# Side-chain swaps in a nanobody against an ABM domain-containing protein

The surface that this nanobody covered on its target, a eukaryotic ABM domain-containing protein, was built from helices, a loop and neighbouring strands. It was largely nonpolar, with acidic side chains set among the oily ones. The structures and effects on binding described here all came from computer prediction, and none was measured at the bench.

Target sequence: MVYTLTVHLYANEDPESIPRIKAKLIEASRVYKQDKETVDWIVMQDVHDPRAFTIVERFEQESSQKYHLENPYWKTFDPYVVPLLGKPMDLRRHEELDISKEVKVPA

Starting nanobody sequence: EVQLVESGGGLVQAGGSLRLSCAASGSISSDNLMGWYRQAPGKQRVVVASITSDGSATYSNSVKGRFTISRDNAKNTVYLQMNSLKPEDTAVYYCWLFTPGRYFYWGQGTQVTVSS

The predicted pose of the binder on its target:
Amino acid sequence: MVYTLTVHLYANEDPESIPRIKAKLIEASRVYKQDKETVDWIVMQDVHDPRAFTIVERFEQESSQKYHLENPYWKTFDPYVVPLLGKPMDLRRHEELDISKEVKVPA
Amino acid sequence: EVQLVESGGGLVQAGGSLRLSCAASGSISSDNLMGWYRQAPGKQRVVVASITSDGSATYSNSVKGRFTISRDNAKNTVYLQMNSLKPEDTAVYYCWLFTPGRYFYWGQGTQVTVSS
Repeated sequence: MVYTLTVHLYANEDPESIPRIKAKLIEASRVYKQDKETVDWIVMQDVHDPRAFTIVERFEQESSQKYHLENPYWKTFDPYVVPLLGKPMDLRRHEELDISKEVKVPA
Repeated sequence: EVQLVESGGGLVQAGGSLRLSCAASGSISSDNLMGWYRQAPGKQRVVVASITSDGSATYSNSVKGRFTISRDNAKNTVYLQMNSLKPEDTAVYYCWLFTPGRYFYWGQGTQVTVSS
């Protein structure tokens, strides 16, 4: 099952934090999506609130996350981004639901 | 398993100072990020300061020039020196630790109250 994380980031009040987070997320997506067994590493900015960002990290299975966690790039990413946030990251972990087969929706 | 214990909070007059400490215990990698959040009554938790294992510090704009974060890596302890305290600094202060693998650990918090 594809194992997927959602991470919500909210920039602090410093006006430079928004462009710094945006640029760093773009760099991170290009680096991390190349990790072994990584399906995608998608970065997004809210269309109404420019301080709000979302990452969607998709791995082939739960154990595949180890290759992402072993990538030393985190030493440049996390210390750069975390100080630019106005509140704690909201990280949620998921197994993607399989939609390849029809199901009956209960009444 | 990591445990974080904050200390040093209390009641202080505006313009005064406090020093917060947070000791981390357990199995902690040498590469980590430590810091402080605070939560004022009725408000959401916000970043105050952070510090890398090699000593690079970052501050929110509201505390720059008044607060200083430091750490003792041998003790896995982070400190927050808070000078020129204002009533708006009144909050519960939470220590946090972030390790590789996205393990966030949080303390129980210590109350700081600044009277006018």

Residues are numbered sequentially along each chain, without an antibody numbering scheme. At the start, the binder's CDR3 loop lay against target Trp74, Asp78 and Met89, and its Arg102 formed a salt bridge with target Glu57. CDR1, CDR2 and the framework also touched the target. Each candidate was made from, and compared with, the best design so far, called the parent sequence.

## Asparagine in place of Asp31, isoleucine in place of Leu33

With these CDR1 swaps, the binder's affinity was predicted to hold steady. Asn31 rested on target Trp74 just as the aspartate had. Leu33 had touched target Pro79, and isoleucine reached Asp78 and Val82 as well. The wider contact brought no evident benefit, and the parent sequence stayed.

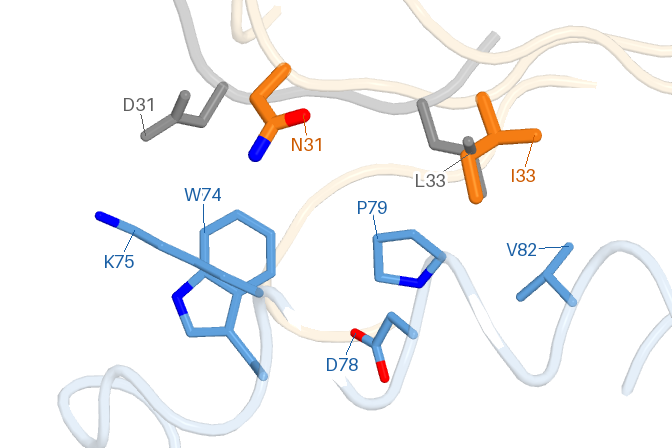
Asn31 and Ile33 near target Trp74, Asp78, Pro79 and Val82, with old side chains gray, new ones orange and target residues blue. Dashes in these pictures mark polar contacts in a single prediction; the text counts only contacts that most of the models share.

## Threonine in place of Asp31, alanine in place of Pro100

This candidate was predicted to bind about as well as the parent sequence. Thr31 kept the contact with target Trp74. In CDR3, Pro100 had leaned on the same tryptophan, whereas alanine only grazed target Leu69. Neither original side chain seemed essential, and neither swap was kept.

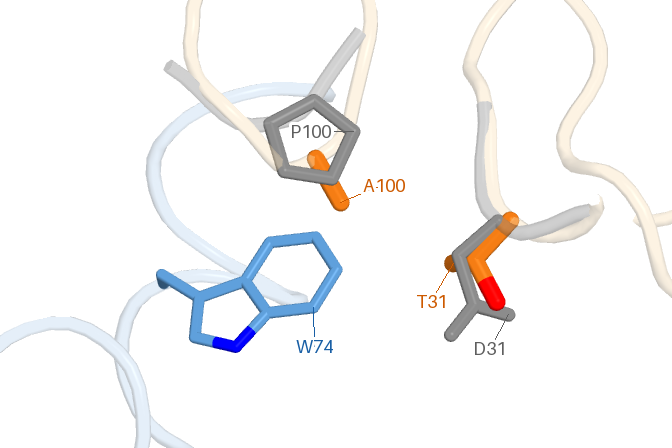
Thr31 and Ala100 with target Trp74, the old binder overlaid on the new pose.

## Threonine in place of Trp96, histidine in place of Arg102

The modelled hold on the target was looser with this CDR3 pair, which was dropped. Trp96 had covered target Val82. Arg102 had paired with target Glu57, hydrogen-bonded to His68 and touched Leu91. The candidate could not be placed with confidence, so its contacts were unknown. Threonine offers less nonpolar surface than tryptophan, and histidine lacks arginine's reach and dependable charge, so either swap could have been responsible.

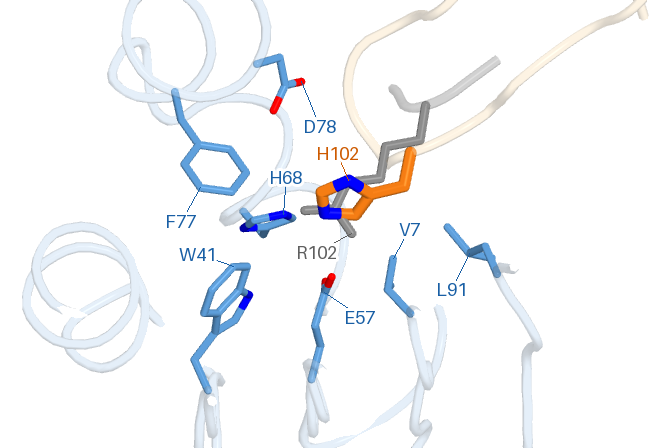
The swap of histidine for Arg102, with target residues including Glu57, His68 and Leu91.

## Tyrosine in place of Thr99, lysine in place of Pro100

For this candidate, binding was expected to be far stronger than the parent's. Thr99 had made no lasting contact, and tyrosine only brushed target Trp74 and Asp78. Lys100 lay against Trp74, as proline had, and added a hydrogen bond from its backbone to Asp78. Proline has no backbone NH to donate, so replacing it may have let CDR3 engage this acidic residue.

The pose also shifted. Binder Leu33 reached target Pro83, and framework Val47 met target Gly86 and Lys87, while binder Arg102 left target Leu91 and binder Trp106 left target Pro88. The gain could not be assigned to either swap alone, and both entered the parent sequence.

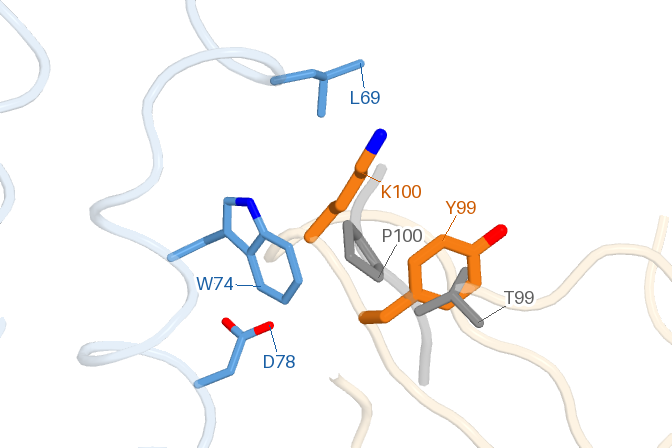
Tyr99 and Lys100 beside target Leu69, Trp74 and Asp78.

## Isoleucine in place of Leu33, serine in place of Gly101

The binder with these swaps was predicted to bind more avidly than the parent sequence. Leu33 had by now spread over target Asp78, Pro79, Val82 and Pro83, and isoleucine narrowed this to Asp78 and Val82. In CDR3, Ser101 kept glycine's backbone hydrogen bond to Asp78 and added another through its hydroxyl. A better nonpolar fit or the added bond might have helped. Both swaps were carried forward.

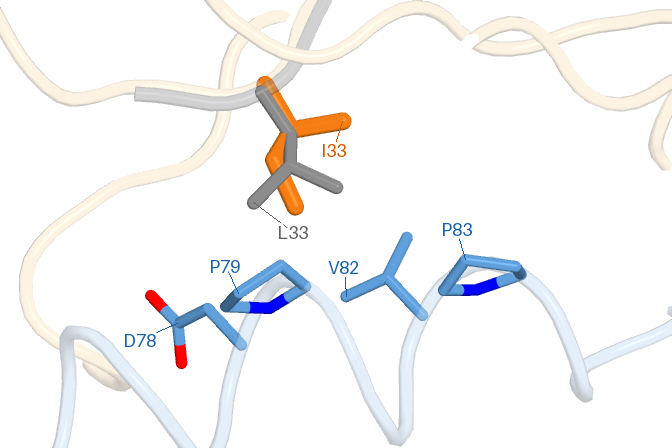
Isoleucine in place of Leu33, facing target Asp78, Pro79, Val82 and Pro83.

## Methionine in place of Phe98

With methionine at this CDR3 position, computed affinity was essentially unchanged. It covered target Asp78, Val82 and Met89 as phenylalanine had, while some contacts elsewhere came and went. A flexible nonpolar chain could apparently stand in for the ring, but the parent kept Phe98.

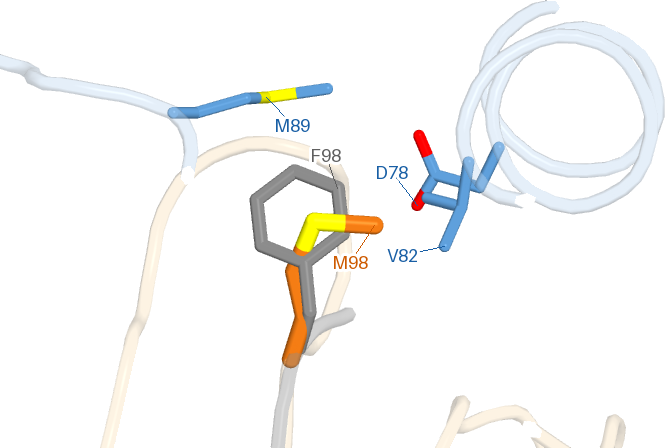
Methionine in place of Phe98, against target Asp78, Val82 and Met89.

## Threonine in place of Ser101

This candidate was predicted to bind less avidly than the parent sequence and was set aside. Threonine preserved serine's backbone and side-chain hydrogen bonds to target Asp78 and also touched target Phe77. The contacts did not explain the loss, though a branched side chain may have crowded the site or strained the loop.

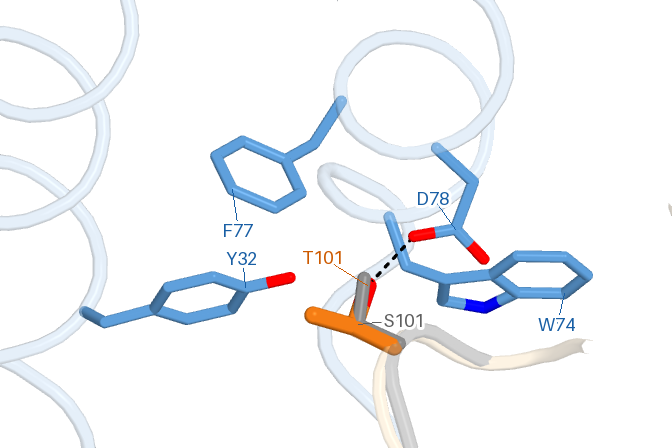
Threonine in place of Ser101, among target Tyr32, Trp74, Phe77 and Asp78.

## Aspartate in place of Tyr103

Judged against the parent sequence, this candidate's predicted grip was looser, so Tyr103 stayed. The CDR3 tyrosine had rested on target Leu69, and aspartate traded that contact for a salt bridge with target Arg93. The charge pair and small gains elsewhere apparently could not replace a ring lying on a nonpolar side chain.

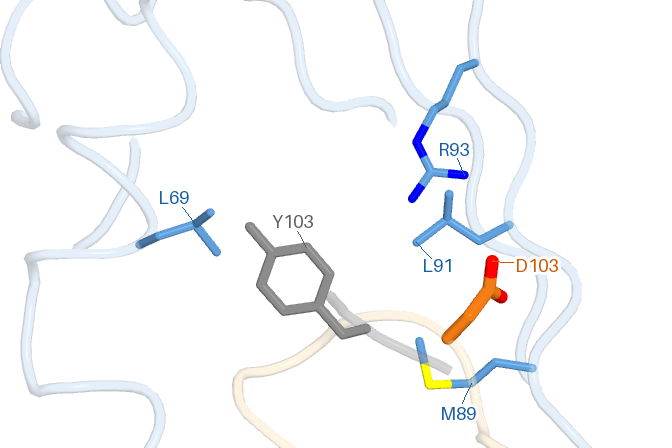
Aspartate in place of Tyr103, near target Leu69, Met89, Leu91 and Arg93.

## Glycine in place of Asp31

Expected binding was on par with the parent's, and the swap was not adopted. Glycine barely reached target Trp74, on which aspartate had rested, while binder Tyr99 settled against that ring. Together with the asparagine and threonine candidates, this suggested that position 31 asked little of its side chain.

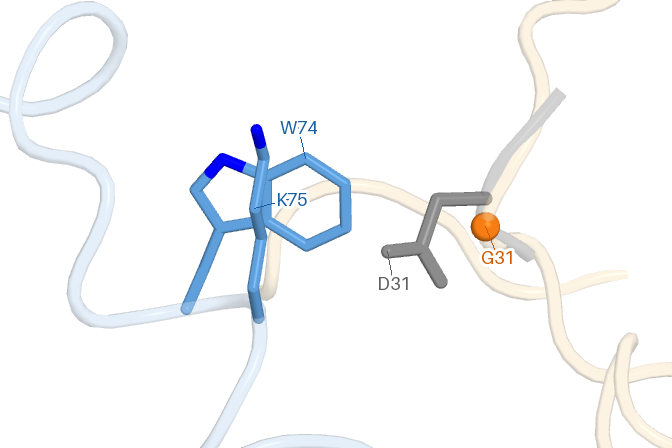
Glycine in place of Asp31, beside target Trp74 and Lys75.

## Glycine in place of Ile33

The binder with this swap was predicted to bind less avidly, and isoleucine was retained. Ile33 had covered target Asp78 and Val82, whereas glycine made no stable contact. Binder Thr52 and Tyr99 picked up contacts without making good the loss. Position 33 appeared to need nonpolar bulk against the target helix.

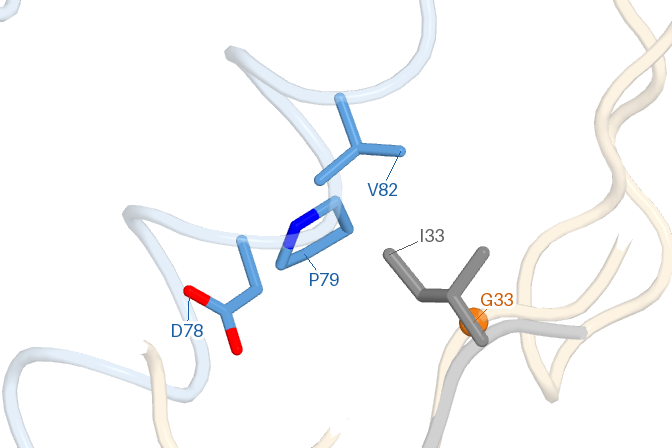
Glycine in place of Ile33, opposite target Asp78, Pro79 and Val82.

## Alanine in place of Ser101, arginine in place of Tyr103

With these swaps, predicted affinity fell sharply, and the candidate was discarded. Ala101 lost serine's hydrogen bonds to target Asp78 and only skimmed target Leu69 and Arg93. Arg103 gave up tyrosine's contact with Leu69 and found no steady partner. The pose moved, breaking the hydrogen bonds from binder Lys100 to Asp78 and from binder Arg102 to target Gln65. The pair seemed to unseat CDR3, though their separate shares were unknown.

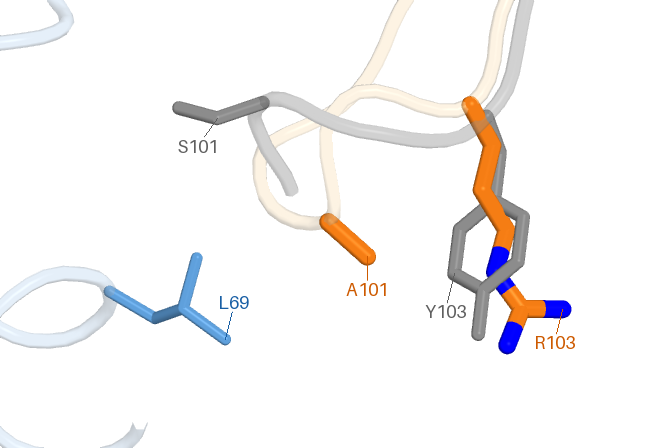
Ala101 and Arg103 with target Leu69, the old binder overlaid on the new pose.

## Glycine in place of Ser101

This reversion was predicted to bind about as well as the parent sequence, which kept serine. Glycine lost the hydroxyl's hydrogen bond to target Asp78 but preserved the backbone one. The hydroxyl therefore looked dispensable, hinting that Ile33 had mattered more when the two swaps arrived together.

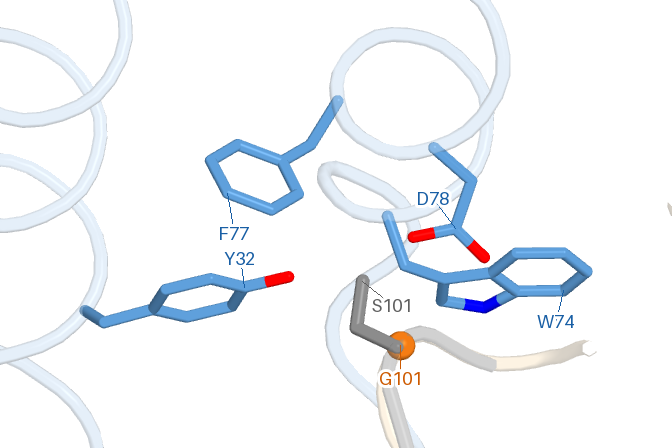
Glycine in place of Ser101, among target Tyr32, Trp74, Phe77 and Asp78.

## Tyrosine in place of Phe98, histidine in place of Tyr103

The computed hold of this candidate was far looser than the parent's, and neither swap was kept. Tyr98 still covered target Asp78, Val82 and Met89, and His103 still touched target Leu69, so the contacts left the drop unexplained. Each swap made a ring more polar, which may have been costly against nonpolar neighbours.

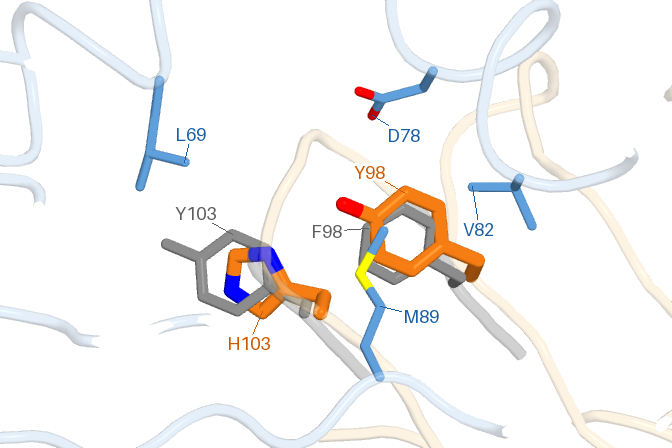
Tyr98 and His103 with target Leu69, Asp78, Val82 and Met89.

## Glutamine in place of Tyr103

Binding was expected to be far weaker than the parent's, so tyrosine again stayed. Glutamine lost the contact with target Leu69 and formed no lasting one in exchange. This single swap showed how much the prediction depended on Tyr103, probably for its broad aromatic face. Aspartate may have fared less badly because it at least found a salt bridge.

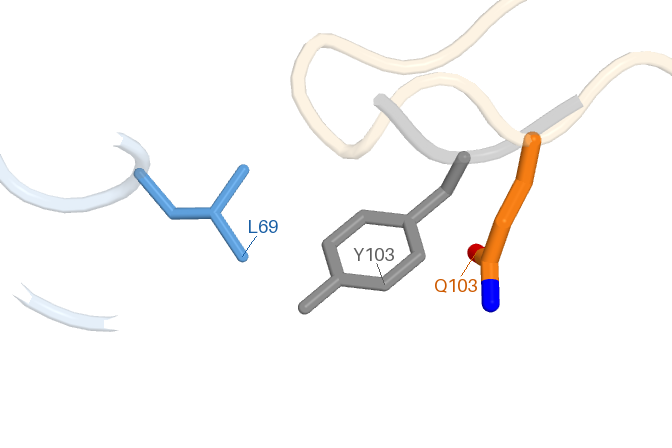
Glutamine in place of Tyr103, near target Leu69.

## Asparagine in place of Ser29

The binder with this CDR1 swap was predicted to bind about as avidly as the parent sequence, which was left unchanged. Serine had only brushed target Trp74, and asparagine made no steady contact. At the rim of the interface there was apparently little to lose.

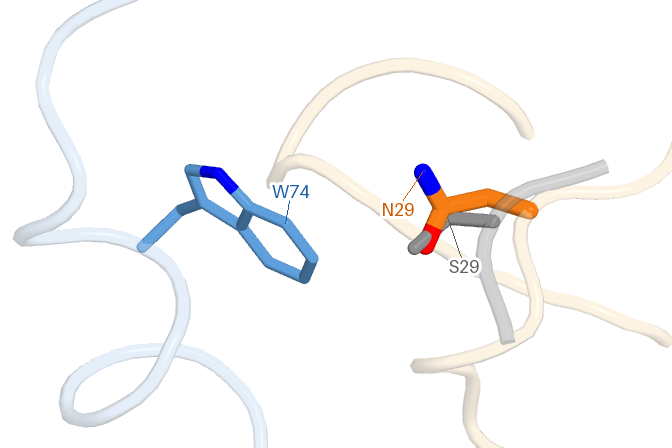
Asparagine in place of Ser29, near target Trp74.

## Leucine in place of Thr52

With leucine at this CDR2 position, affinity was predicted to rise. Threonine had barely reached target Pro79, while leucine lay against its ring. Binder Tyr99 also settled on target Trp74, and binder Lys100 on target Leu69. The longer nonpolar side chain plausibly filled a gap over the proline, and Leu52 joined the parent sequence.

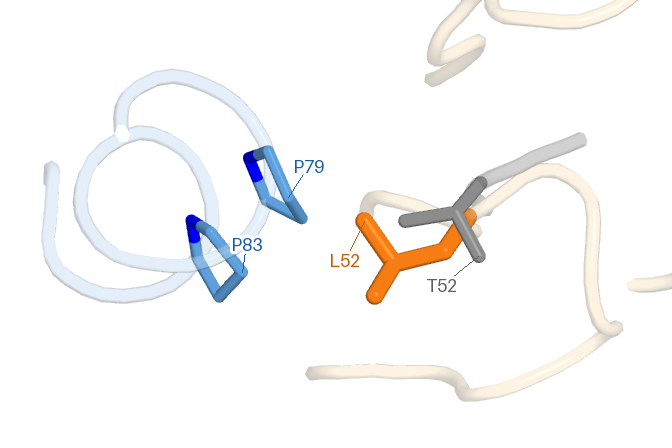
Leucine in place of Thr52, with target Pro79 and Pro83.

## Alanine in place of Thr58

This candidate was predicted to bind about as well as the parent sequence and was not adopted. In CDR2, alanine touched target Pro83 as threonine had, suggesting that a methyl group sufficed. A salt bridge appeared between binder Asp31 and target Lys75 without evident benefit.

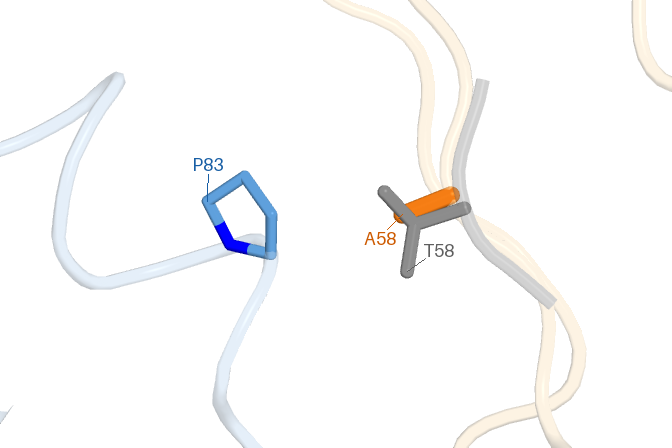
Alanine in place of Thr58, against target Pro83.

## The resulting design and what the target favors

The best design carried Ile33, Leu52, Tyr99, Lys100 and Ser101. It was predicted to bind far more strongly than the starting nanobody, and its interface was modelled with confidence.

Final sequence: EVQLVESGGGLVQAGGSLRLSCAASGSISSDNIMGWYRQAPGKQRVVVASILSDGSATYSNSVKGRFTISRDNAKNTVYLQMNSLKPEDTAVYYCWLFYKSRYFYWGQGTQVTVSS

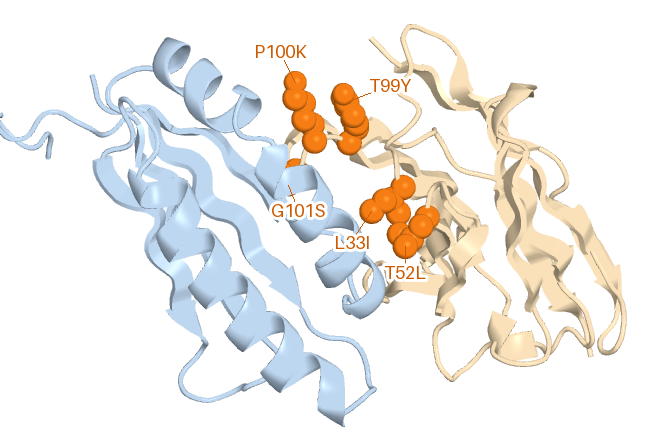
The whole final complex, with the target pale blue, the binder pale orange and the side chains that differ from the start as orange spheres.

The predictions favored a CDR3 whose backbone at positions 100 and 101 hydrogen-bonded to target Asp78. The large gain came with Tyr99 and Lys100 together, both of which ended up against target Trp74. Position 101 suited serine or glycine better than branched threonine. Tyrosine was preferred at 103, where every candidate that replaced it fared worse. Binder Arg102, paired with target Glu57, and Trp96, over target Val82, looked worth preserving, although they were only changed together.

Along the target helix bearing Asp78, Pro79 and Val82, the predictions favored nonpolar side chains on the binder: isoleucine at 33, leucine at 52, and phenylalanine or methionine at 98. Binder positions 29, 31 and 58 tolerated the swaps tried. The changes to avoid were stripping the side chain from position 33, enlarging Ser101 and trading Tyr103 for a more polar or charged residue, even one that gained a salt bridge.